# Substitutions in a minibinder against the acetolactate synthase small subunit

The target was the acetolactate synthase small subunit from a Nitrososphaerota archaeon.

Target sequence: MTALKILSVLVENKPGTLFRVTHMIRLMRLNIEGLTCGVTNGGDRSRITMTVNGDDATLDFLAKQLSKVIDVYEAQTYSPEEVTARELALVKLNLSSVSHLDDRRLQGARIVETSDRSITVEIIGTPSEIDRFIHRFDRSQILELARTGTTAVPKG

Starting binder sequence: DSPIRLVVSYDEEKLTPEELAEMRELQKKYQALKNPSREERNEGIRQFGQLALKFPVNLFVRFVN

Predicted structure:
């Protein structure tokens, strides 16, 4: 049974390392939904967080194999229920598409800027919550969209 | 029915002009794809990640509906 999982790897800052990691994911016929790269304080390593579709057995095997790869220092998978996940999005909306500042479609967001033609809102939540918020609007109503990517910590 | 499109963000201030040009060329390539296939999306994420490790630079990349 496939499910969306979070794969976190700590790697050396070499492009070949990510090629090997993603190549293994491809060979196992898994999809990468998204990727966040955070350079470590020392600058010579990065933490790569990927959202990947796959079953538990496949992902457990993947994490074990990745932990053996030179220049991969840590590899761990998490299911969505094992982590607390958050993402921030900024959505700039066409002002003509919003009836007033109390528009019900803006519930769950903070207004951070307005102009003659636009209203920009900040939403913080799970990726699903942000997706749901964005889908309240037609594509033509969204002038700009920026998302930070998912950050997550294990529960417990 | 919503087209799938690229969302990417990185620290442009940290890049040299040459590095920024590489990143912008890659953005143009994948922004031109309106509904990229699964293989195209995986390859795009791989290529952005490789640049992020090469420079290095903080990066986020994802394809969204």
């Amino acid at each position: 049974m496939t499910a969306l999982k979070i794969l976190s790897v700590l790697v050396e800052n070499k492009p070949g390392t990510l090629f090997r990691v993603t190549h293994m994911i491809r060979l196992m016929r898994l999809n990468i939904e998204g990727l966040t790269c955070g350079v470590t304080n020392g600058g010579d390593r990065s933490r790569i967080t990927m959202t990947v579709n796959g079953d538990d057995a496949t992902l457990d095997f993947l994490a074990k194999q990745l932990s053996k790869v030179i220049d991969v220092y840590e590899a761990q998978t998490y299911s969505p229920e094992e982590v607390t996940a958050r993402e921030l999005a900024l959505v700039k909306l066409n002002l003509s598409s919003v009836s007033h500042l109390d528009d019900r479609r803006l519930q769950g967001a903070r207004i951070v800027e307005t102009s003659d033609r636009s209203i920009t809102v900040e939403i913080i939540g799970t990726p699903s919550e942000i997706d749901r918020f964005i889908h309240r609007f037609d594509r033509s109503q969204i002038l700009e969209l920026a998302r930070t990517g998912t950050t997550a910590v294990p529960k417990g | 029915d919503s087209p799938i499109r690229l969302v990417v963000s990185y620290d442009e201030e940290k890049l040299t002009p040459e590095e920024l040009a590489e990143m912008r060329e890659l953005q143009k390539k994948y922004q031109a794809l309106k509904n990229p296939s699964r293989e195209e999306r995986n390859e795009g994420i791989r290529q952005f990640g490789q640049l992020a490790l090469k420079f290095p630079v903080n990066l986020f990349v994802r394809f969204v509906n």

All structures and binding outcomes were computational predictions, not laboratory measurements.

## Step 1: p.Leu59Gly

In the binder's second strand, p.Leu59Gly was computed to be favorable and entered the working design. Both residues paired with target Cys37 through the backbone, so that bond did not require leucine. New polar contacts linked binder Ser2, Arg38 and Asn42 to target Arg139, Glu33 and Asn31, respectively, suggesting that the binder settled differently.

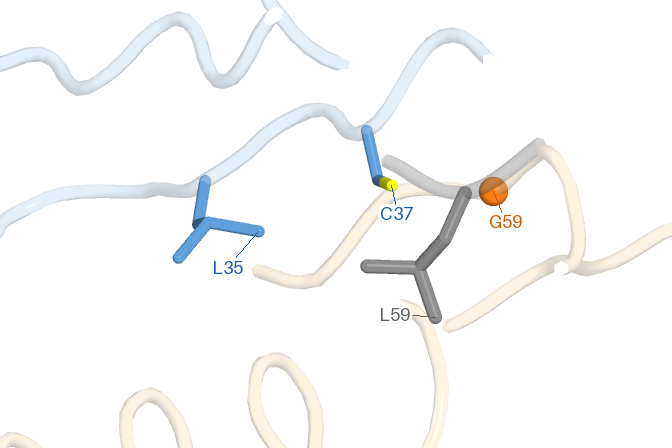
The p.Leu59Gly site beside target Leu35 and Cys37, with the old residue gray, the new orange and the target blue. Only one of the repeated predictions is pictured each time, with dashes for its possible hydrogen bonds; the description keeps to bonds found in a majority of the models.

## Step 2: p.Arg5Leu, p.Arg46Ser, p.Val61Trp

Predicted affinity was far lower with p.Arg5Leu, p.Arg46Ser and p.Val61Trp, and no reliable complex emerged. Binder Arg5 had grazed target Leu145, Arg46 had rested on target Thr22, and Val61 had paired with target Leu35. Tryptophan may have crowded that strand pairing, but its effect was not isolated.

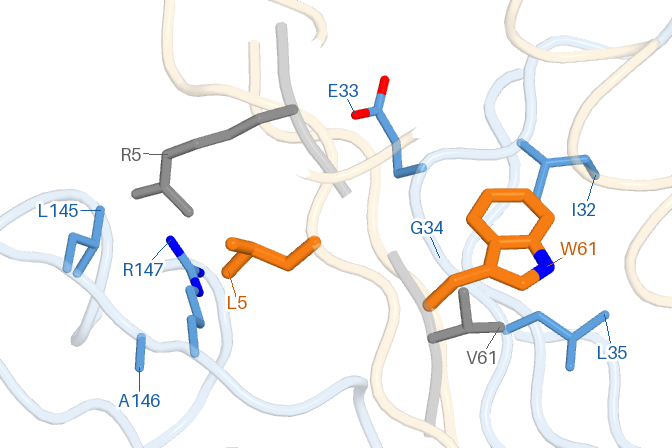
The p.Val61Trp and p.Arg5Leu sites with target Leu35 and Leu145.

## Step 3: p.Ile45Lys, p.Ala52Glu, p.Phe60Tyr

Together, p.Ile45Lys, p.Ala52Glu and p.Phe60Tyr were predicted to be very harmful, leaving the binder's placement uncertain. In its second helix, Ile45 had covered target Ile32 and Leu35, and Ala52 target Cys37, while strand residue Phe60 had met target Thr36, Thr148 and Gly149. Burying charges against the nonpolar residues was a plausible cost.

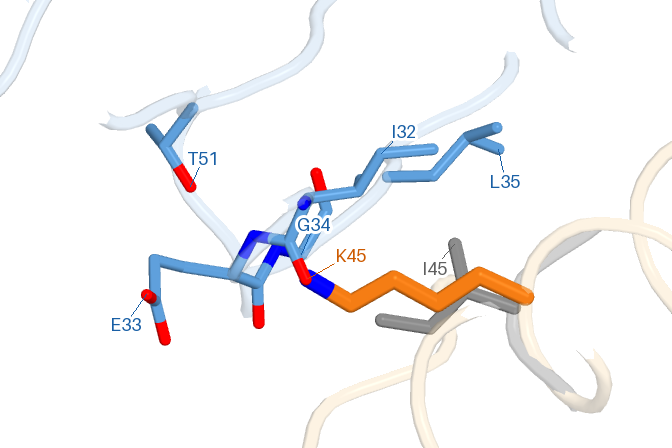
The p.Ile45Lys variant overlaid on the earlier pose, near target Ile32 and Leu35.

## Step 4: p.Ile45Met

Alone, p.Ile45Met was far inferior by the score. It replaced the branched side chain on target Ile32 and Leu35 with a flexible one, and no dependable pose remained. Hydrophobicity alone was apparently insufficient in this background.

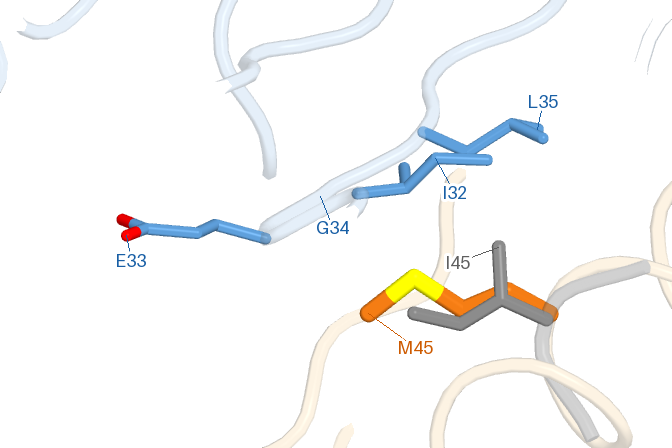
The p.Ile45Met site beside target Ile32 through Leu35.

## Step 5: p.Ser2Gly, p.Ile45Met, p.Arg46Phe

The combination of p.Ser2Gly, p.Ile45Met and p.Arg46Phe was predicted to be beneficial and was kept. Binder Arg46 had touched target Thr22, whereas Phe46 also reached target Ile25, Arg26 and Ile32. Binder Met45 lay along target Ile32, Glu33 and Gly34, and the polar contacts gained in step 1 disappeared. Given methionine's result alone, broader nonpolar packing by phenylalanine may have compensated, although p.Ser2Gly could also have contributed.

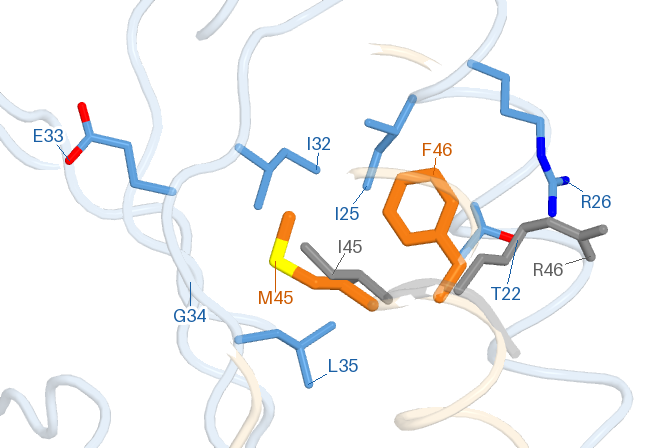
The p.Arg46Phe and p.Ile45Met sites with target Thr22, Ile25, Arg26 and Ile32.

## Step 6: p.Phe48Leu, p.Pro56Leu, p.Gly59Thr

With p.Phe48Leu, p.Pro56Leu and p.Gly59Thr, predicted affinity was lower. Binder residue 48 lost its slight contact with target Leu35, loop residue 56 still met target Asn13 and Val39, and Thr59 added packing against target Cys37. Elsewhere, binder Leu53 and Lys54 left target Val11 and Pro15, hinting at a shifted helix.

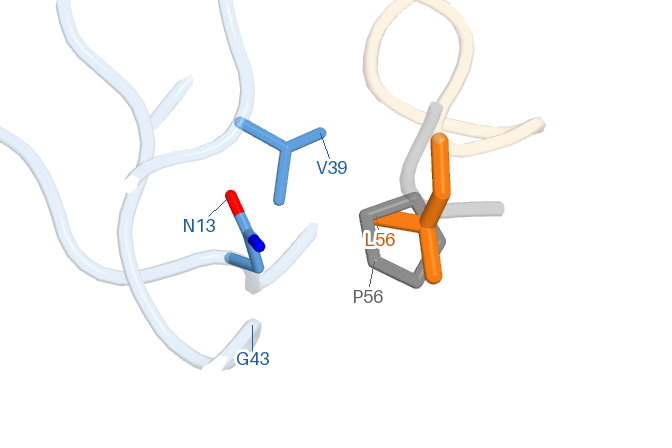
The p.Pro56Leu site near target Asn13 and Val39.

## Step 7: p.Glu39Trp, p.Leu53Met, p.Val57Ile

The set p.Glu39Trp, p.Leu53Met and p.Val57Ile was computed to be strongly unfavorable, with no trustworthy pose. Binder Glu39 and Val57 had been peripheral, but Leu53 had occupied a pocket formed by target Val11, Asn13, Leu18 and Ile48. The longer methionine possibly fitted it poorly.

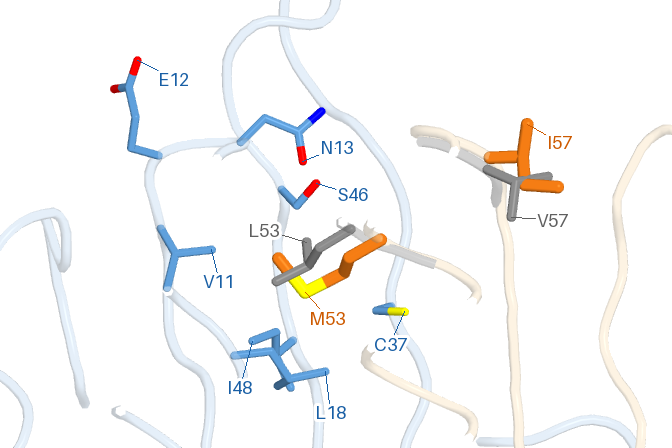
The p.Leu53Met and p.Val57Ile sites with target Val11, Leu18, Cys37 and Ile48.

## Step 8: p.Leu53Ala, p.Val57Thr, p.Phe60Leu

Predicted affinity was much lower after p.Leu53Ala, p.Val57Thr and p.Phe60Leu, and the binder could not be placed reliably. Alanine probably underfilled the same pocket, while binder position 60 lost the ring that had lain on target Thr36 and Arg147 through Gly149. Either loss could have mattered.

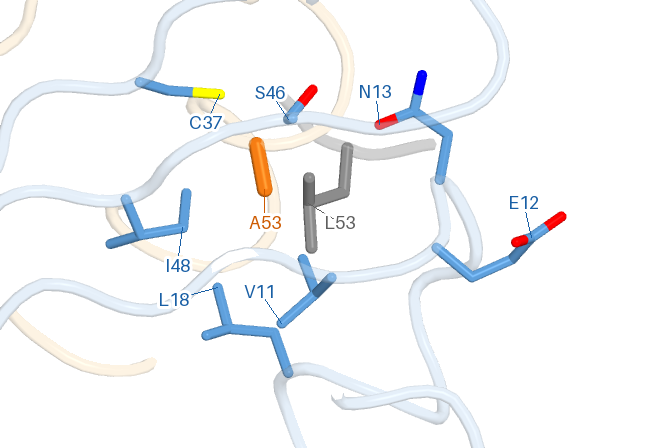
The p.Leu53Ala variant overlaid on the earlier pose, near target Val11, Leu18 and Ile48.

## Step 9: p.Phe48Trp

The helix substitution p.Phe48Trp was predicted to be severely deleterious. Phenylalanine had only brushed target Leu35, so its contacts did not explain why the complex became uncertain. The larger ring may have disturbed the binder's own packing.

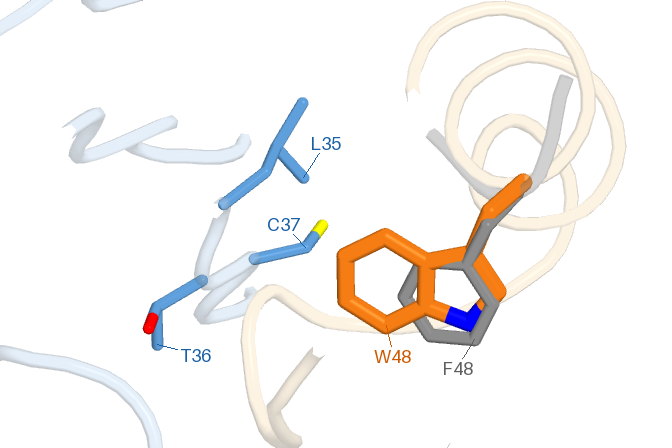
The p.Phe48Trp variant overlaid on the earlier pose, beside target Leu35 through Cys37.

## Step 10: p.Gly2Ile, p.Phe48Trp, p.Phe63Met

A variant carrying p.Gly2Ile, p.Phe48Trp and p.Phe63Met was far inferior by the score and lacked a credible pose. Binder Gly2 and Phe63 had only skimmed target Arg139 and Glu33, and replacing them did not rescue the tryptophan.

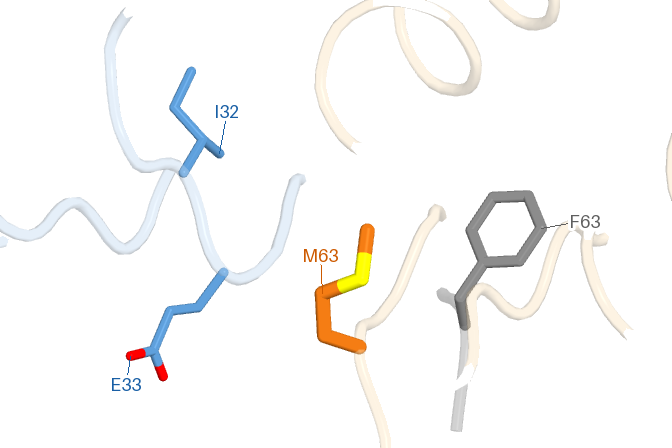
The p.Phe63Met site near target Ile32 and Glu33.

## Step 11: p.Glu43Asp

Shortening a helix side chain by p.Glu43Asp was computed to be highly unfavorable. The salt bridge to target Arg26 survived, while binder Asn58 lost its packing against target Val39. These contacts hardly explained so large an effect, though aspartate's weaker helix preference might have contributed.

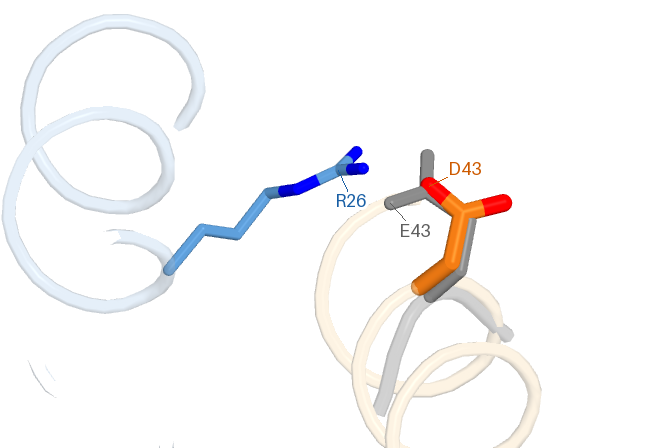
The p.Glu43Asp site with target Arg26.

## Step 12: p.Arg62Thr

In the second strand, p.Arg62Thr was predicted to be very harmful, leaving no well-defined complex. Arginine had formed a salt bridge with target Glu87, hydrogen-bonded to the backbone of target Thr148 and lain against target Arg147 despite their like charges. Threonine presumably lacked the necessary reach and charge.

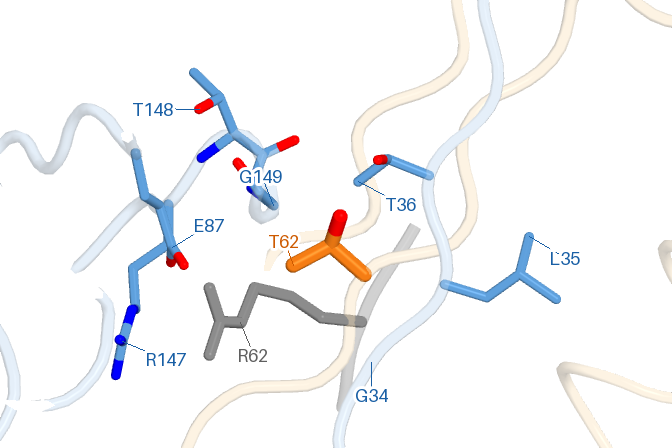
The p.Arg62Thr site with target Glu87, Arg147 and Thr148.

## Step 13: p.Gln50Pro, p.Asn58Ser, p.Asn65Ser

Combining p.Gln50Pro, p.Asn58Ser and p.Asn65Ser gave far lower predicted affinity and an unresolved pose. Binder Gln50 had contacted target Leu18, Asn58 had hydrogen-bonded to the backbone of target Val39, and Asn65 had been marginal. Proline within the helix was a likely but unproven cause.

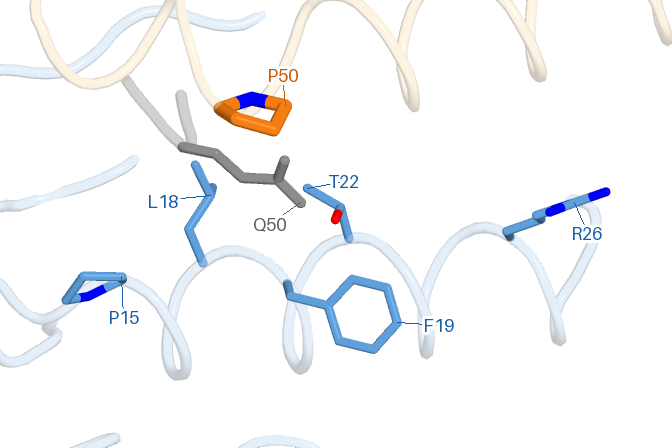
The p.Gln50Pro site near target Leu18, Phe19 and Thr22.

## Step 14: p.Arg38Gln

In the second helix, p.Arg38Gln was predicted to be helpful and joined the working design. Arginine had hydrogen-bonded to the backbone of target Arg29, close to that residue's positive charge. Glutamine stayed against target Asn31 and bonded to the backbone of target Ile32 instead, plausibly relieving repulsion.

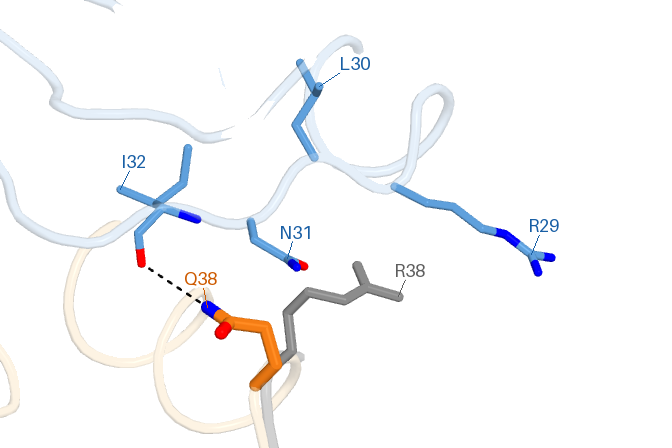
The p.Arg38Gln site beside target Arg29 through Ile32.

## Step 15: p.Phe46Met, p.Gly49Ala, p.Leu53Val

The variant with p.Phe46Met, p.Gly49Ala and p.Leu53Val was superior by the score and became the working design. Binder Met46 retained target Thr22, Ile25 and Ile32 but not Arg26, and binder Val53 kept leucine's pocket contacts. Binder Ala49 packed against target Leu35, which glycine had scarcely reached, and Gln50 gained a hydrogen bond to target Thr22. Alanine may have filled a gap and steadied the helix, but it was not tested separately.

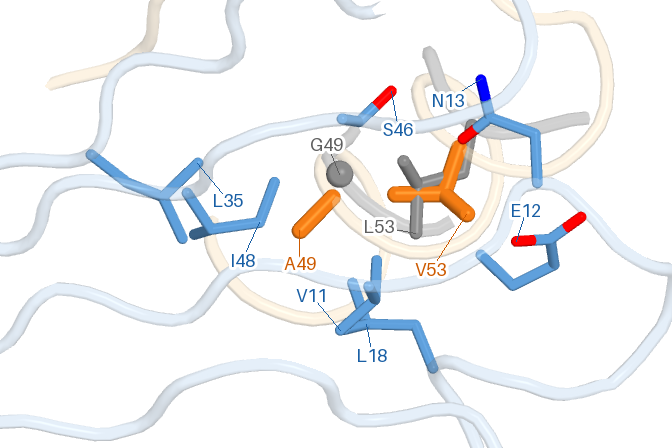
The p.Leu53Val and p.Gly49Ala sites with target Val11, Leu18, Leu35 and Ile48.

## Step 16: p.Glu39His, p.Ala49Lys, p.Ala52Leu

Jointly, p.Glu39His, p.Ala49Lys and p.Ala52Leu were predicted to be strongly deleterious, with no convincing complex. Binder Glu39 had hardly reached target Arg29, but the alanines had sat directly against target Leu35 and Cys37, probably leaving little room for bulk or charge.

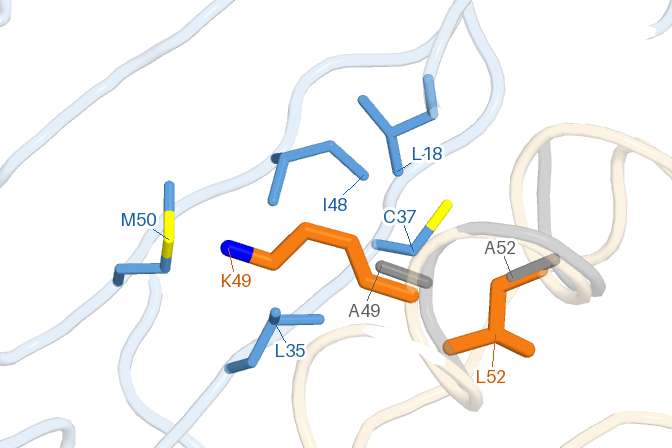
The p.Ala49Lys and p.Ala52Leu sites overlaid on the earlier pose, near target Leu35 and Cys37.

## Step 17: p.Met46Arg, p.Gly59Leu, p.Arg62Lys

Predicted affinity was far lower with p.Met46Arg, p.Gly59Leu and p.Arg62Lys, and the pose was indeterminate. Charge returned beside target Ile25 and Ile32, and bulk beside target Cys37. Lysine may also have failed to reproduce arginine's bonds to target Glu87 and Thr148.

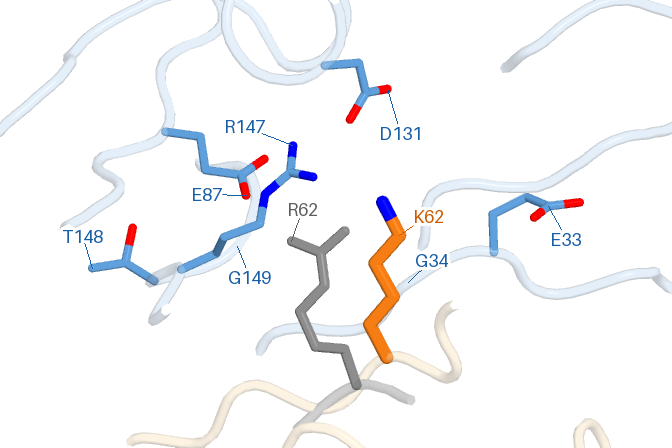
The p.Arg62Lys site with target Glu87, Asp131 and Thr148.

## Step 18: p.Asn42Ser, p.Phe60Gly, p.Val61Ile

The substitutions p.Asn42Ser, p.Phe60Gly and p.Val61Ile were together computed to be unfavorable. Binder Ser42 kept the hydrogen bond to target Leu30 but lost target Ile32, Gly60 gave up the aromatic packing, and Ile61 preserved the pairing with target Leu35. New contacts from binder Val7 and Ser9 to target Arg147 apparently did not compensate.

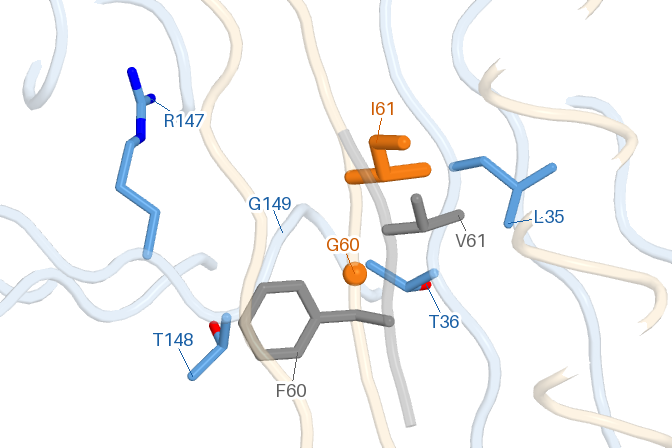
The p.Phe60Gly and p.Val61Ile sites with target Leu35, Thr36 and Arg147 through Gly149.

## Step 19: p.Gln38Glu

The substitution p.Gln38Glu was predicted to be neutral and was not retained. Glutamate still touched target Asn31 but lost the hydrogen bond to target Ile32. This suggested that removing the positive charge had mattered more in step 14 than forming that bond.

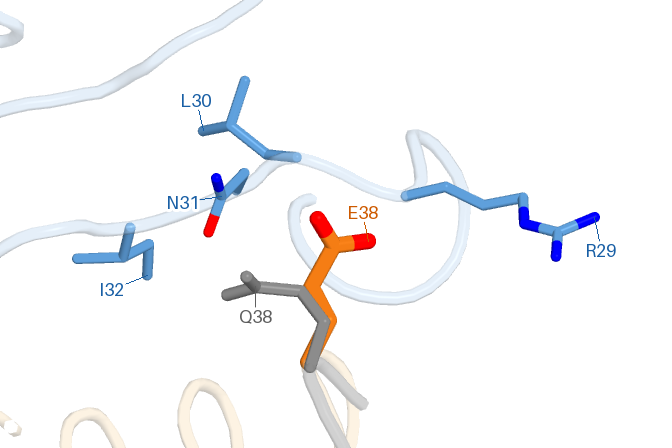
The p.Gln38Glu site beside target Arg29 through Ile32.

## The final design and the target's preferences

The design from step 15 was the best overall, far superior to the start by the score. It carried p.Ser2Gly, p.Arg38Gln, p.Ile45Met, p.Arg46Met, p.Gly49Ala, p.Leu53Val and p.Leu59Gly, and its interface was predicted with confidence.

Final binder sequence: DGPIRLVVSYDEEKLTPEELAEMRELQKKYQALKNPSQEERNEGMMQFAQLAVKFPVNGFVRFVN

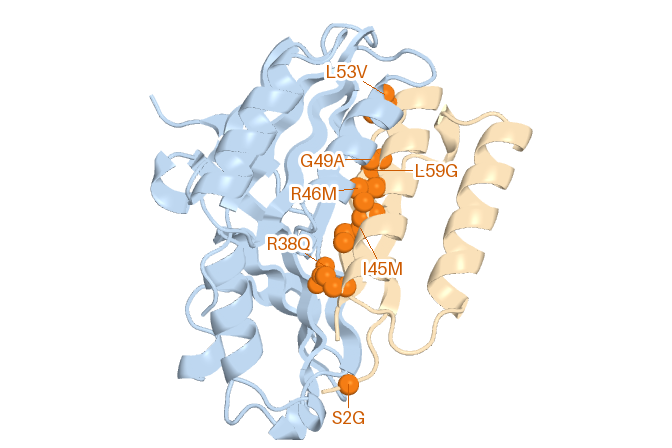
The final complex, with the target pale blue, the binder pale orange and side chains differing from the start as orange spheres.

The predictions favored a binder strand pairing with target Cys37 and Leu35 through Gly59 and Val61, with aromatic Phe60 over target Thr148 and Gly149 and long, positive Arg62 reaching target Glu87. Along the binder helix, they favored nonpolar residues at 45 and 46 against target Ile32, alanines at 49 and 52, and a branched aliphatic residue at 53, although Met45 was accepted only alongside other substitutions. At the polar edge, they favored binder Asn42 for backbone hydrogen bonds, Glu43 opposite target Arg26, and glutamine or glutamate over arginine at 38.

They disfavored tryptophan at binder position 48, aspartate at 43 and threonine at 62. Less certainly, because the evidence came from combined substitutions, they also disfavored charge on the helix's nonpolar face, proline within it, and bulk at 49, 52 or 59.